# Substitutions in a minibinder against a TraR/DksA family regulator

The surface covered by the binder is mostly helical, with leucine, valine and phenylalanine side chains lying among glutamates and arginines, and it extends to a smaller patch near the target's C-terminus. The target is a TraR/DksA family transcriptional regulator from an unclassified member of the Parcubacteria group.

Target sequence: MITIEQKKELKSKLEQELIALEKELDSFTKEIQTTPGGHESYVENSEEISQEDQAQVSEEYGRRKALEAVLEKRLEEIQTAIAGINSKKYGLCSRCSTPIPIERLLINPAAATCIQCAK

The starting binder has 71 residues and three helices: QSSLSRKEFQDLLRKYEPKLLAEDGPSFTTIFFRAARELFKNGRTGAAVSAAYTFFELFEGYILERILRSR

Predicted starting complex, target first:
Amino acid sequence: MITIEQKKELKSKLEQELIALEKELDSFTKEIQTTPGGHESYVENSEEISQEDQAQVSEEYGRRKALEAVLEKRLEEIQTAIAGINSKKYGLCSRCSTPIPIERLLINPAAATCIQCAK
Amino acid sequence: QSSLSRKEFQDLLRKYEPKLLAEDGPSFTTIFFRAARELFKNGRTGAAVSAAYTFFELFEGYILERILRSR
């Protein structure tokens, strides 16, 4: 179902998406380092901070790491799709082997399942 | 609270849907990431994490339903 021309387009989208997402994640990491309770605050604990402030900093750090982990998982999905783009199986649902609609792939080139199996 | 409300989700969809449909617009992943990051910057860190976990499913599904309905 997916033509060679369409695979070239989807690969280009995946590569552009990877570059853009890596930049966004890197920018996010640097931005967090400049906020209250950032990386420098943890490393330079030369002054005591209140238990309430310590709890808030710890919660924000945990939420930052959770968001980074989700985004890193997305990066892995994109990298996997790029590695598999030339496979005969690219664009086929990994669960039922039905062709993934091109509309879904144009929105999310890393999609591994058809609409029904994604439910 | 820490979760993304229905109204907040609908507002994010309204904000980013035109960019997703634009031929030269940012990718789905970029739009999704920027939405979560915006919530984080505004102090809604729990909502940002929640959005990150749900946007791949909810946002993609919403856009796909829109496209499939138009066919």

All structures and outcomes described here are computed, and none has been tested by experiment. In the starting model, binder helix 2 runs along target residues E17 to E31 and shares the stretch from R63 to R74 with helix 3, which continues to the target patch around R104 and I107. Each mutant is compared with the parent sequence, meaning the best design up to that point.

## A36E

Should A36E be made, recognition of the target is predicted to deteriorate sharply. Binder A36, in helix 2, only grazes target L67, and the mutant cannot be placed reliably on the target. A longer, charged side chain is probably hard to accommodate beside this leucine.

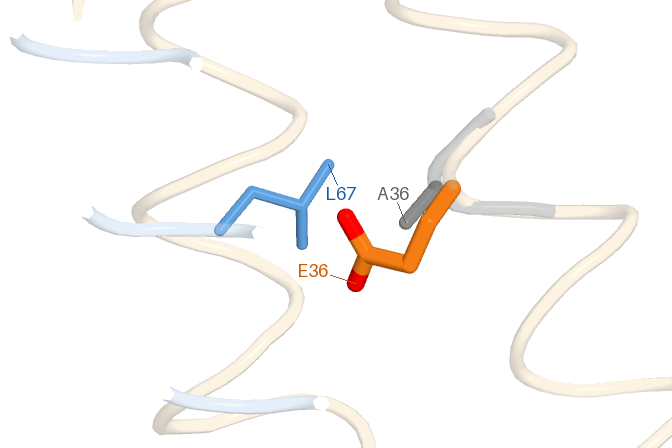
A36E is shown beside target L67, with the old side chain in gray, the new one in orange and the target in blue. These views use one predicted model apiece and draw its polar contacts as dashes; a bond that most other predictions lack is treated as absent in the text.

## S2E+R71K

For the S2E+R71K mutant, predicted binding is about the same. Near the binder's N-terminus, E2 turns a marginal contact with target R63 into a salt bridge, while at the C-terminus K71 loses the bridge that arginine makes to target E103. The changes may cancel, or the chain ends may contribute little. Neither is kept.

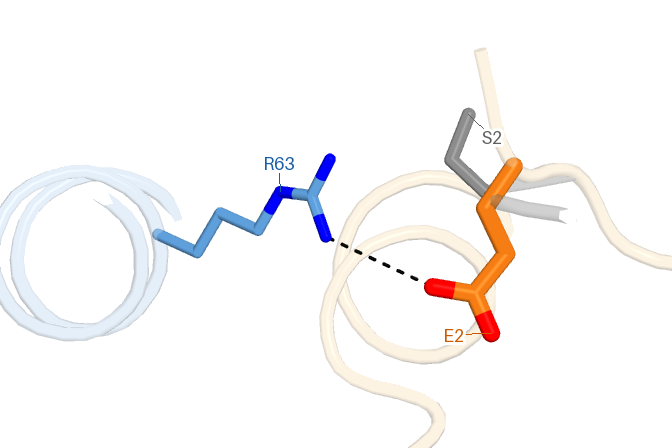
S2E is shown with target R63.

## E57P

With E57P, the binder is predicted to hold the target about as tightly as before. Neither side chain at this helix 3 position makes a lasting target contact. Elsewhere, binder T29 loses its packing against target R74 and binder F40 against target R63, at little apparent cost. The parent sequence is unchanged.

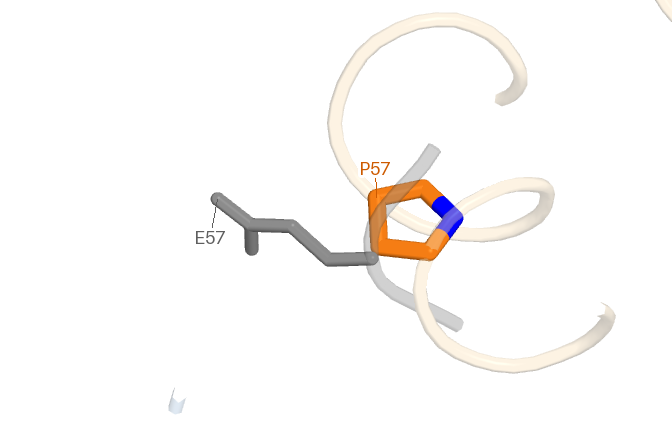
E57P is shown with no target residue near enough to be drawn.

## A52N

Should A52N be made, recognition is expected to deteriorate. Binder A52, in helix 3, rests against target V70, whereas the mutant has no well-defined binding mode. The likely difficulty is that a polar amide gives up water without finding a hydrogen-bond partner on the valine side chain.

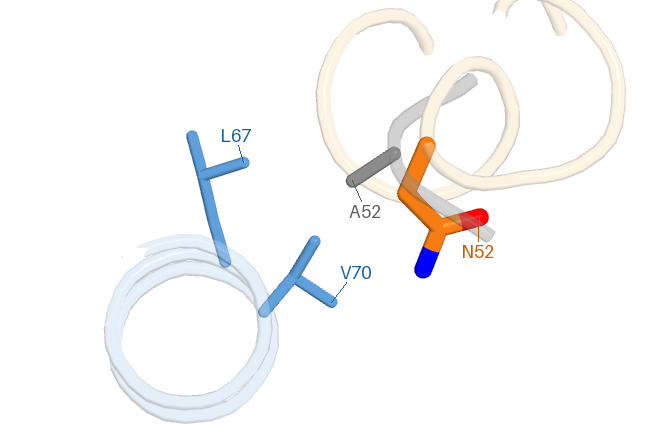
A52N is shown with target L67 and V70.

## T29S+F33S

For the T29S+F33S mutant, predicted binding improves. In binder helix 2, S29 keeps the threonine's hydrogen bonds to target E17 and R74 and its packing against E17 and L21, although it no longer packs against R74. Binder S33 still meets target E24 and L71 but lacks the phenylalanine's contact with target F28.

Nearby, binder F32 gains contact with target V70 and R74, and binder R37 with target L67. Hydrogen bonds from binder R37 to target S27 and from binder T45 to target R63 disappear, as does the contact of binder F40 with target R64. Smaller side chains may let the helix settle differently, though neither substitution can be credited alone. Both enter the parent sequence.

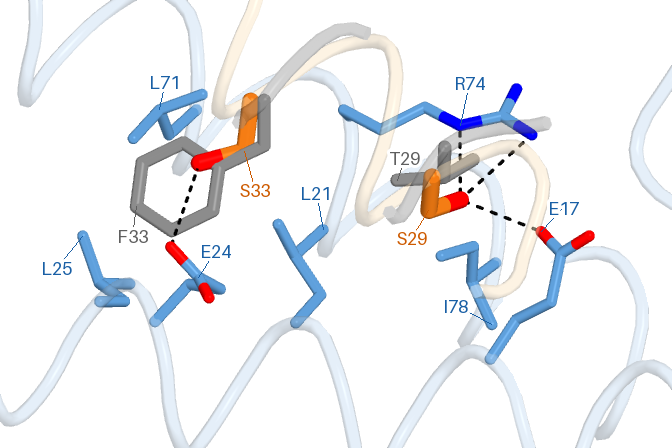
T29S+F33S is shown with target E17, L21, E24, L25, L71, R74 and I78.

## A36P+L68V

With A36P+L68V, the binder is predicted to bind far less tightly. In the parent sequence, A36 lightly touches target L67 and L68, late in helix 3, lies against target E103; the mutant yields no dependable complex. Proline may disrupt helix 2, and valine favors helices less than leucine does, so either could contribute.

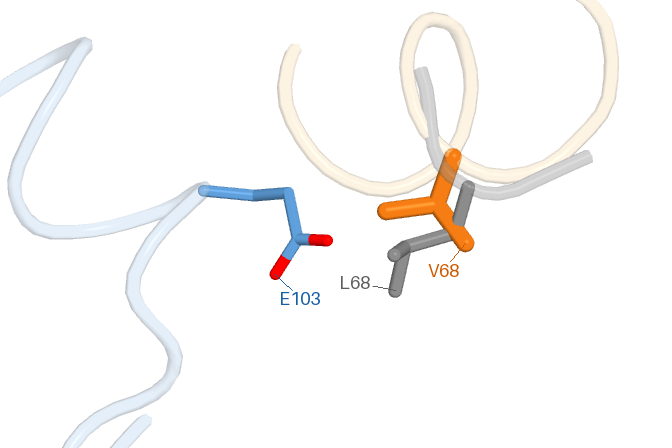
L68V is shown with target E103.

## F40L

Should F40L be made, recognition is predicted to weaken. The ring of binder F40, in helix 2, spans target R63, A66, L67 and V70, of which leucine reaches only L67. New contacts from binder T45 to target R63 and from binder Y53 to target K73 apparently do not replace that broad aromatic surface.

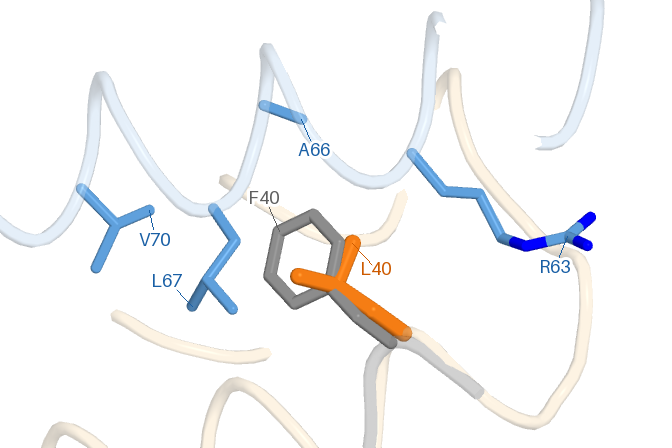
F40L is shown with target R63, A66, L67 and V70.

## R34I+L64F

For the R34I+L64F mutant, computed binding is much worse. Isoleucine cannot form the salt bridge from binder R34, in helix 2, to target E24. In helix 3, phenylalanine may crowd the site that binder L64 occupies among target E103, R104, I107 and I115. The mutant's placement is uncertain, and the two effects cannot be separated.

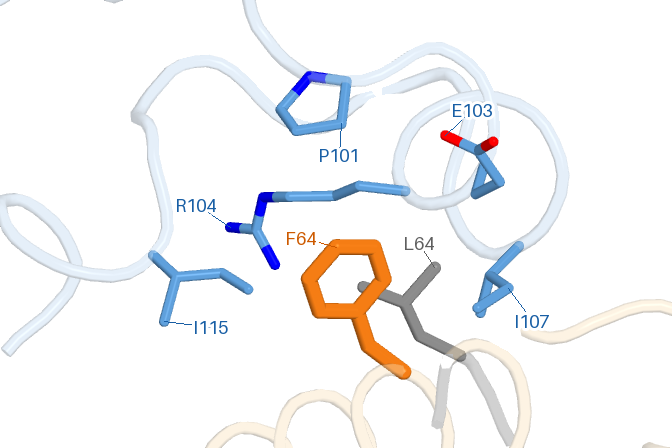
L64F is shown with target P101, E103, R104, I107 and I115.

## E57P on the T29S+F33S background

With E57P in this background, the binder is predicted to bind much more tightly. Binder E57 only brushes target A118, and proline makes no persistent contact. The differences lie elsewhere: binder S29 gains a backbone hydrogen bond to target E17, binder A36 meets target F28, and binder R37 regains its hydrogen bond to target S27. Binder R37, F40 and V49 lose contact with target L67, A66 and V70, respectively.

Proline may adjust helix 3 and thereby reseat helix 2, but the contacts do not establish a mechanism. Because the same substitution is neutral in the starting design, its benefit seems to depend on T29S+F33S. It joins the parent sequence.

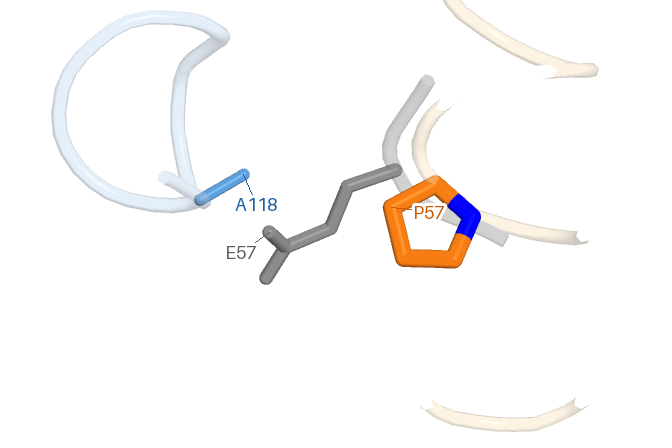
E57P is shown with target A118.

## S29N+I63L

Should S29N+I63L be made, recognition is expected to deteriorate greatly. Binder N29 retains the hydrogen bonds to target E17 and R74, adds another to N108, and trades packing on L21 for I78. In binder helix 3, L63 hardly reaches target I107, which the isoleucine contacts well.

Binder S27 and F28 gain hydrogen bonds to target E17 and I107, respectively, but binder A36 and R37 leave target F28, and binder F40 leaves target I32. The added polar contacts apparently fail to repay the loss of central packing.

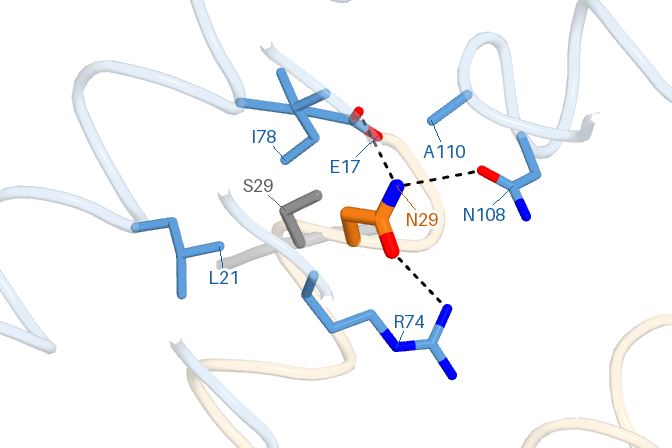
S29N is shown with target E17, L21, R74, I78, N108 and A110.

## V49I+A52M

For the V49I+A52M mutant, modelled binding is essentially unchanged. In binder helix 3, I49 keeps target L67 and exchanges A66 for R63, while binder M52 reaches target L71 as well as V70. Binder F32 loses target L71, and binder L64 and I67 lose target I107. Set beside A52N, this suggests that position 52 tolerates nonpolar bulk better than polarity. The pair is not carried forward.

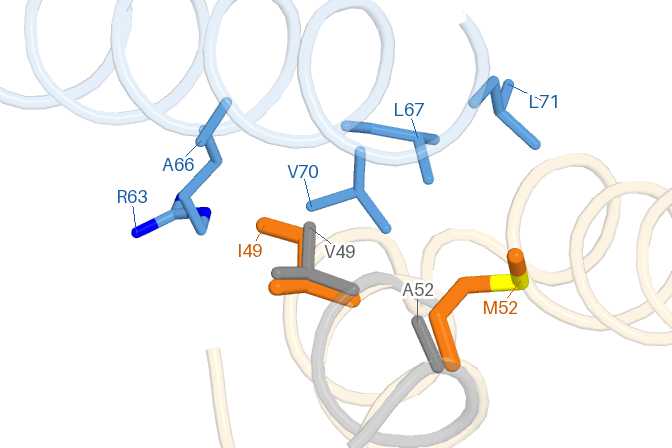
V49I+A52M is shown with target R63, A66, L67, V70 and L71.

## L20Y

With L20Y, predicted affinity falls steeply. This helix 1 position only skims target I107 with either side chain, so the effect is probably indirect. Binder S29 loses its backbone hydrogen bond to target E17 and its packing on L21, and binder A36 parts from target F28. The larger ring may displace helix 2, at a cost that new contacts, including a salt bridge from binder K41 to target E31, do not offset.

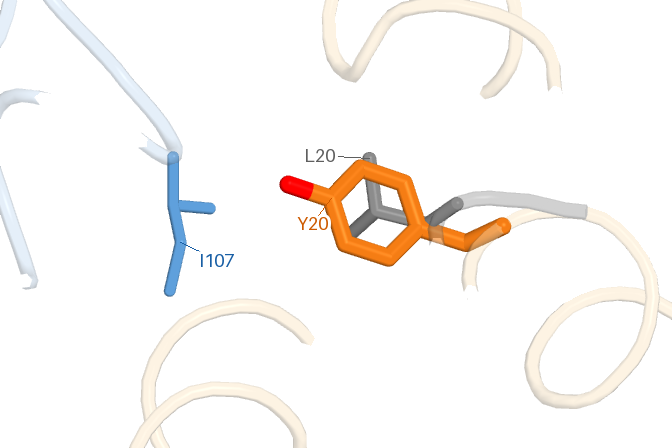
L20Y is shown with target I107.

## K41E+T45S

Should K41E+T45S be made, recognition is predicted to suffer severely. Binder K41, in helix 2, lies against target E31, and binder T45, in helix 3, hydrogen-bonds to target E60 while packing against E60, R63 and R64. The mutant has no trustworthy docked arrangement. Repulsion between the new glutamate and target E31 is plausible, as is a cost from losing the threonine methyl group.

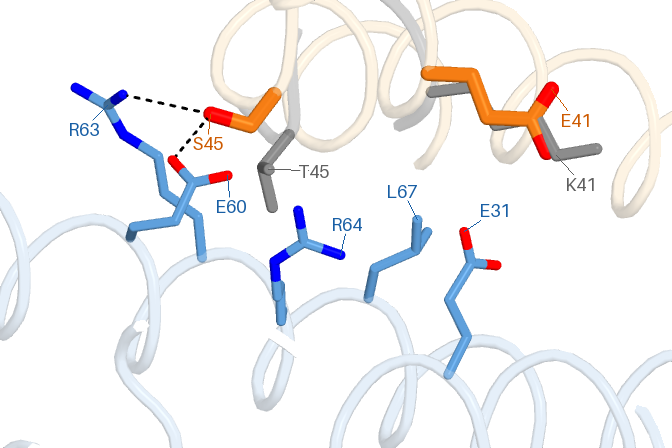
K41E+T45S is shown with target E31, E60, R63, R64 and L67.

## Q1R+S29A

For the Q1R+S29A mutant, predicted binding is far worse. Binder Q1 has no stable target contact, whereas binder S29 hydrogen-bonds to target E17 and R74. No convincing complex emerges for the mutant. Loss of the serine hydroxyl is the more natural explanation, although an effect of Q1R is not excluded.

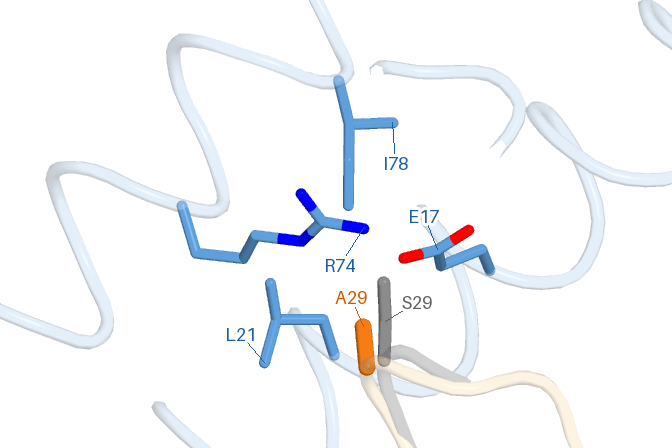
S29A is shown with target E17, L21, R74 and I78.

## F40L+L68I

With F40L+L68I, the binder is expected to bind much less tightly. Binder F40 now contacts target F28, E31, I32, T35, R64 and L67, while binder L68 touches target E103. The mutant's position on the target is unresolved. The result agrees with the earlier cost of F40L alone, but its greater size could reflect either L68I or the ring's changed surroundings.

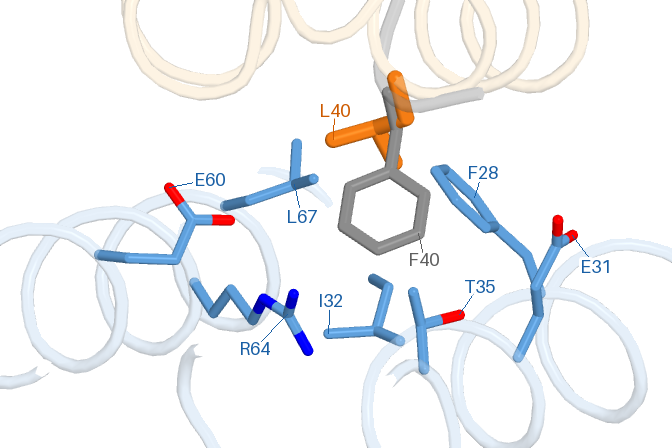
F40L, overlaid on the pose of the parent sequence, is shown with target F28, E31, I32, T35, E60, R64 and L67.

## F28L+L58Y

Should F28L+L58Y be made, recognition is predicted to improve. At the start of binder helix 2, L28 keeps the phenylalanine's contact with target N108 but not with R74. Binder position 58, in helix 3, has no sustained target contact before or after. Binder K41 also loses target E31, and binder L64 and I67 lose target I107, so the contacts do not explain the gain. Both substitutions pass into the parent sequence.

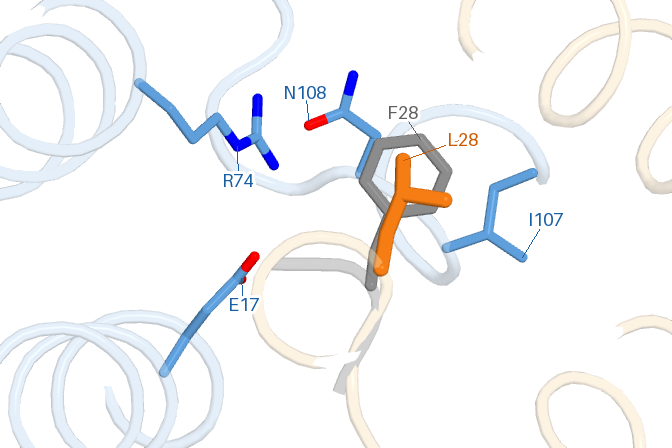
Binder F28L is shown with target E17, R74, I107 and N108.

## R44Y+Y53P

For the R44Y+Y53P mutant, computed binding is much poorer. In the loop before binder helix 3, Y44 gains a backbone hydrogen bond to target R63 where arginine has no steady contact. Binder P53, like the tyrosine it replaces, touches target V70.

The binder shifts, however. Its F40 gains target R63 and its L28 gains target I107, but its S29 loses the backbone bond to target E17 and packing on L21, and its F32 leaves target L71. Distortion of helix 3 by proline at this position is a possible cause, though it is not tested alone.

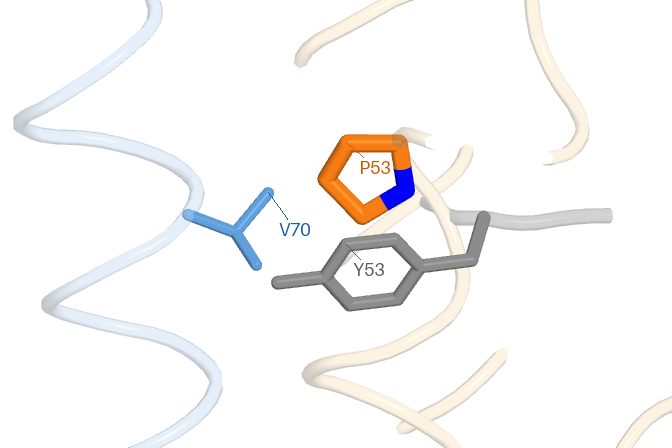
Y53P is shown with target V70.

## A36L

With A36L, the modelled binder holds the target far less tightly. Leucine still contacts target F28, but binder S29 loses its backbone hydrogen bond and packing with target E17, and binder L28 moves from target N108 to I107. The extra bulk may lever helix 2 out of position. Together with the glutamate and proline mutants, this suggests that position 36 needs a small residue suited to a helix.

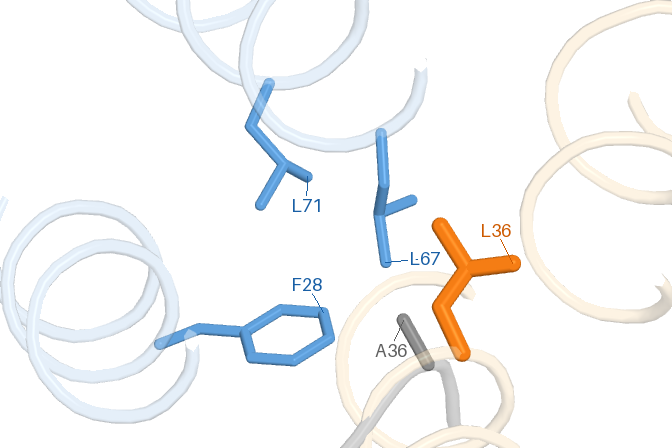
A36L is shown with target F28, L67 and L71.

## S50R

Should S50R be made, recognition is expected to decline sharply. Binder S50, in helix 3, makes no consistent target contact, and the mutant cannot be positioned with confidence, so no specific contact accounts for the result. A long, positive side chain may be unwelcome near target R63 and R64.

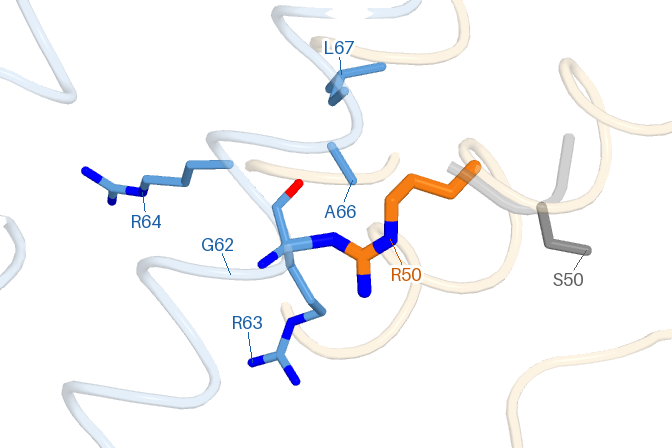
S50R is shown with target G62, R63, R64, A66 and L67.

## F28L+T29S+F33S+E57P+L58Y

The best design overall combines T29S+F33S, E57P and F28L+L58Y. Its interface is modelled with confidence, and its predicted binding is far better than that of the starting design.

Final sequence: QSSLSRKEFQDLLRKYEPKLLAEDGPSLSTIFSRAARELFKNGRTGAAVSAAYTFFPYFEGYILERILRSR

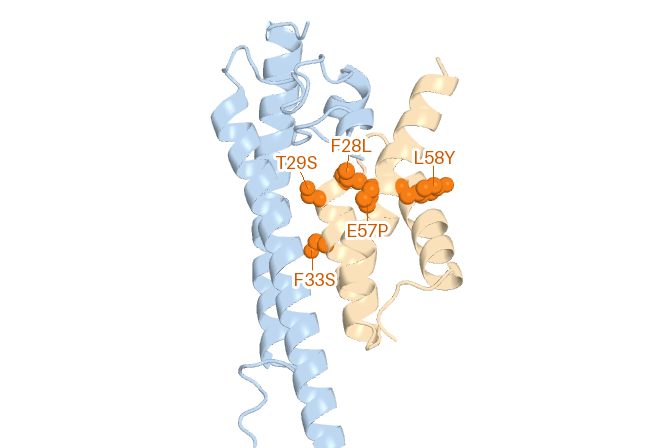
The final complex is shown with the target in pale blue, the binder in pale orange and the side chains that differ from the start as orange spheres.

## What the predictions favor at this surface

The predictions favor a closely seated helix 2 with polar anchors around a nonpolar center. Binder position 29 suits a small hydroxyl side chain that reaches target E17 and R74, and serine does best when accompanied by serine at 33. Position 36 suits alanine against target F28, and position 40 a broad aromatic ring among target F28, I32, R64 and L67. Binder F32 covers target V70, L71 and R74, while binder R34 pairs with target E24 and binder R37 with target E24 and E31.

In helix 3, the favored design places T45 beside target E60 and nonpolar side chains at 49 and 52 over target A66, L67 and V70. At the smaller patch, binder E60 engages target R104 and N108, and binder L64 fits among target E103, R104 and I115. Proline at binder position 57 helps only in a suitable background, and F28L+L58Y helps without an evident structural reason.

The predictions argue against bulk or charge at binder position 36, an amide at 52, leucine at 40, tyrosine at 20 and arginine at 50. Paired substitutions also suggest caution in removing the hydroxyl at 29 or the charge at 34, enlarging 64, making 41 acidic, or placing proline at 36 or 53. Added hydrogen bonds and salt bridges do not by themselves improve predicted binding, and they appear to be a poor exchange for the fit of helix 2 against target E17, L21 and F28.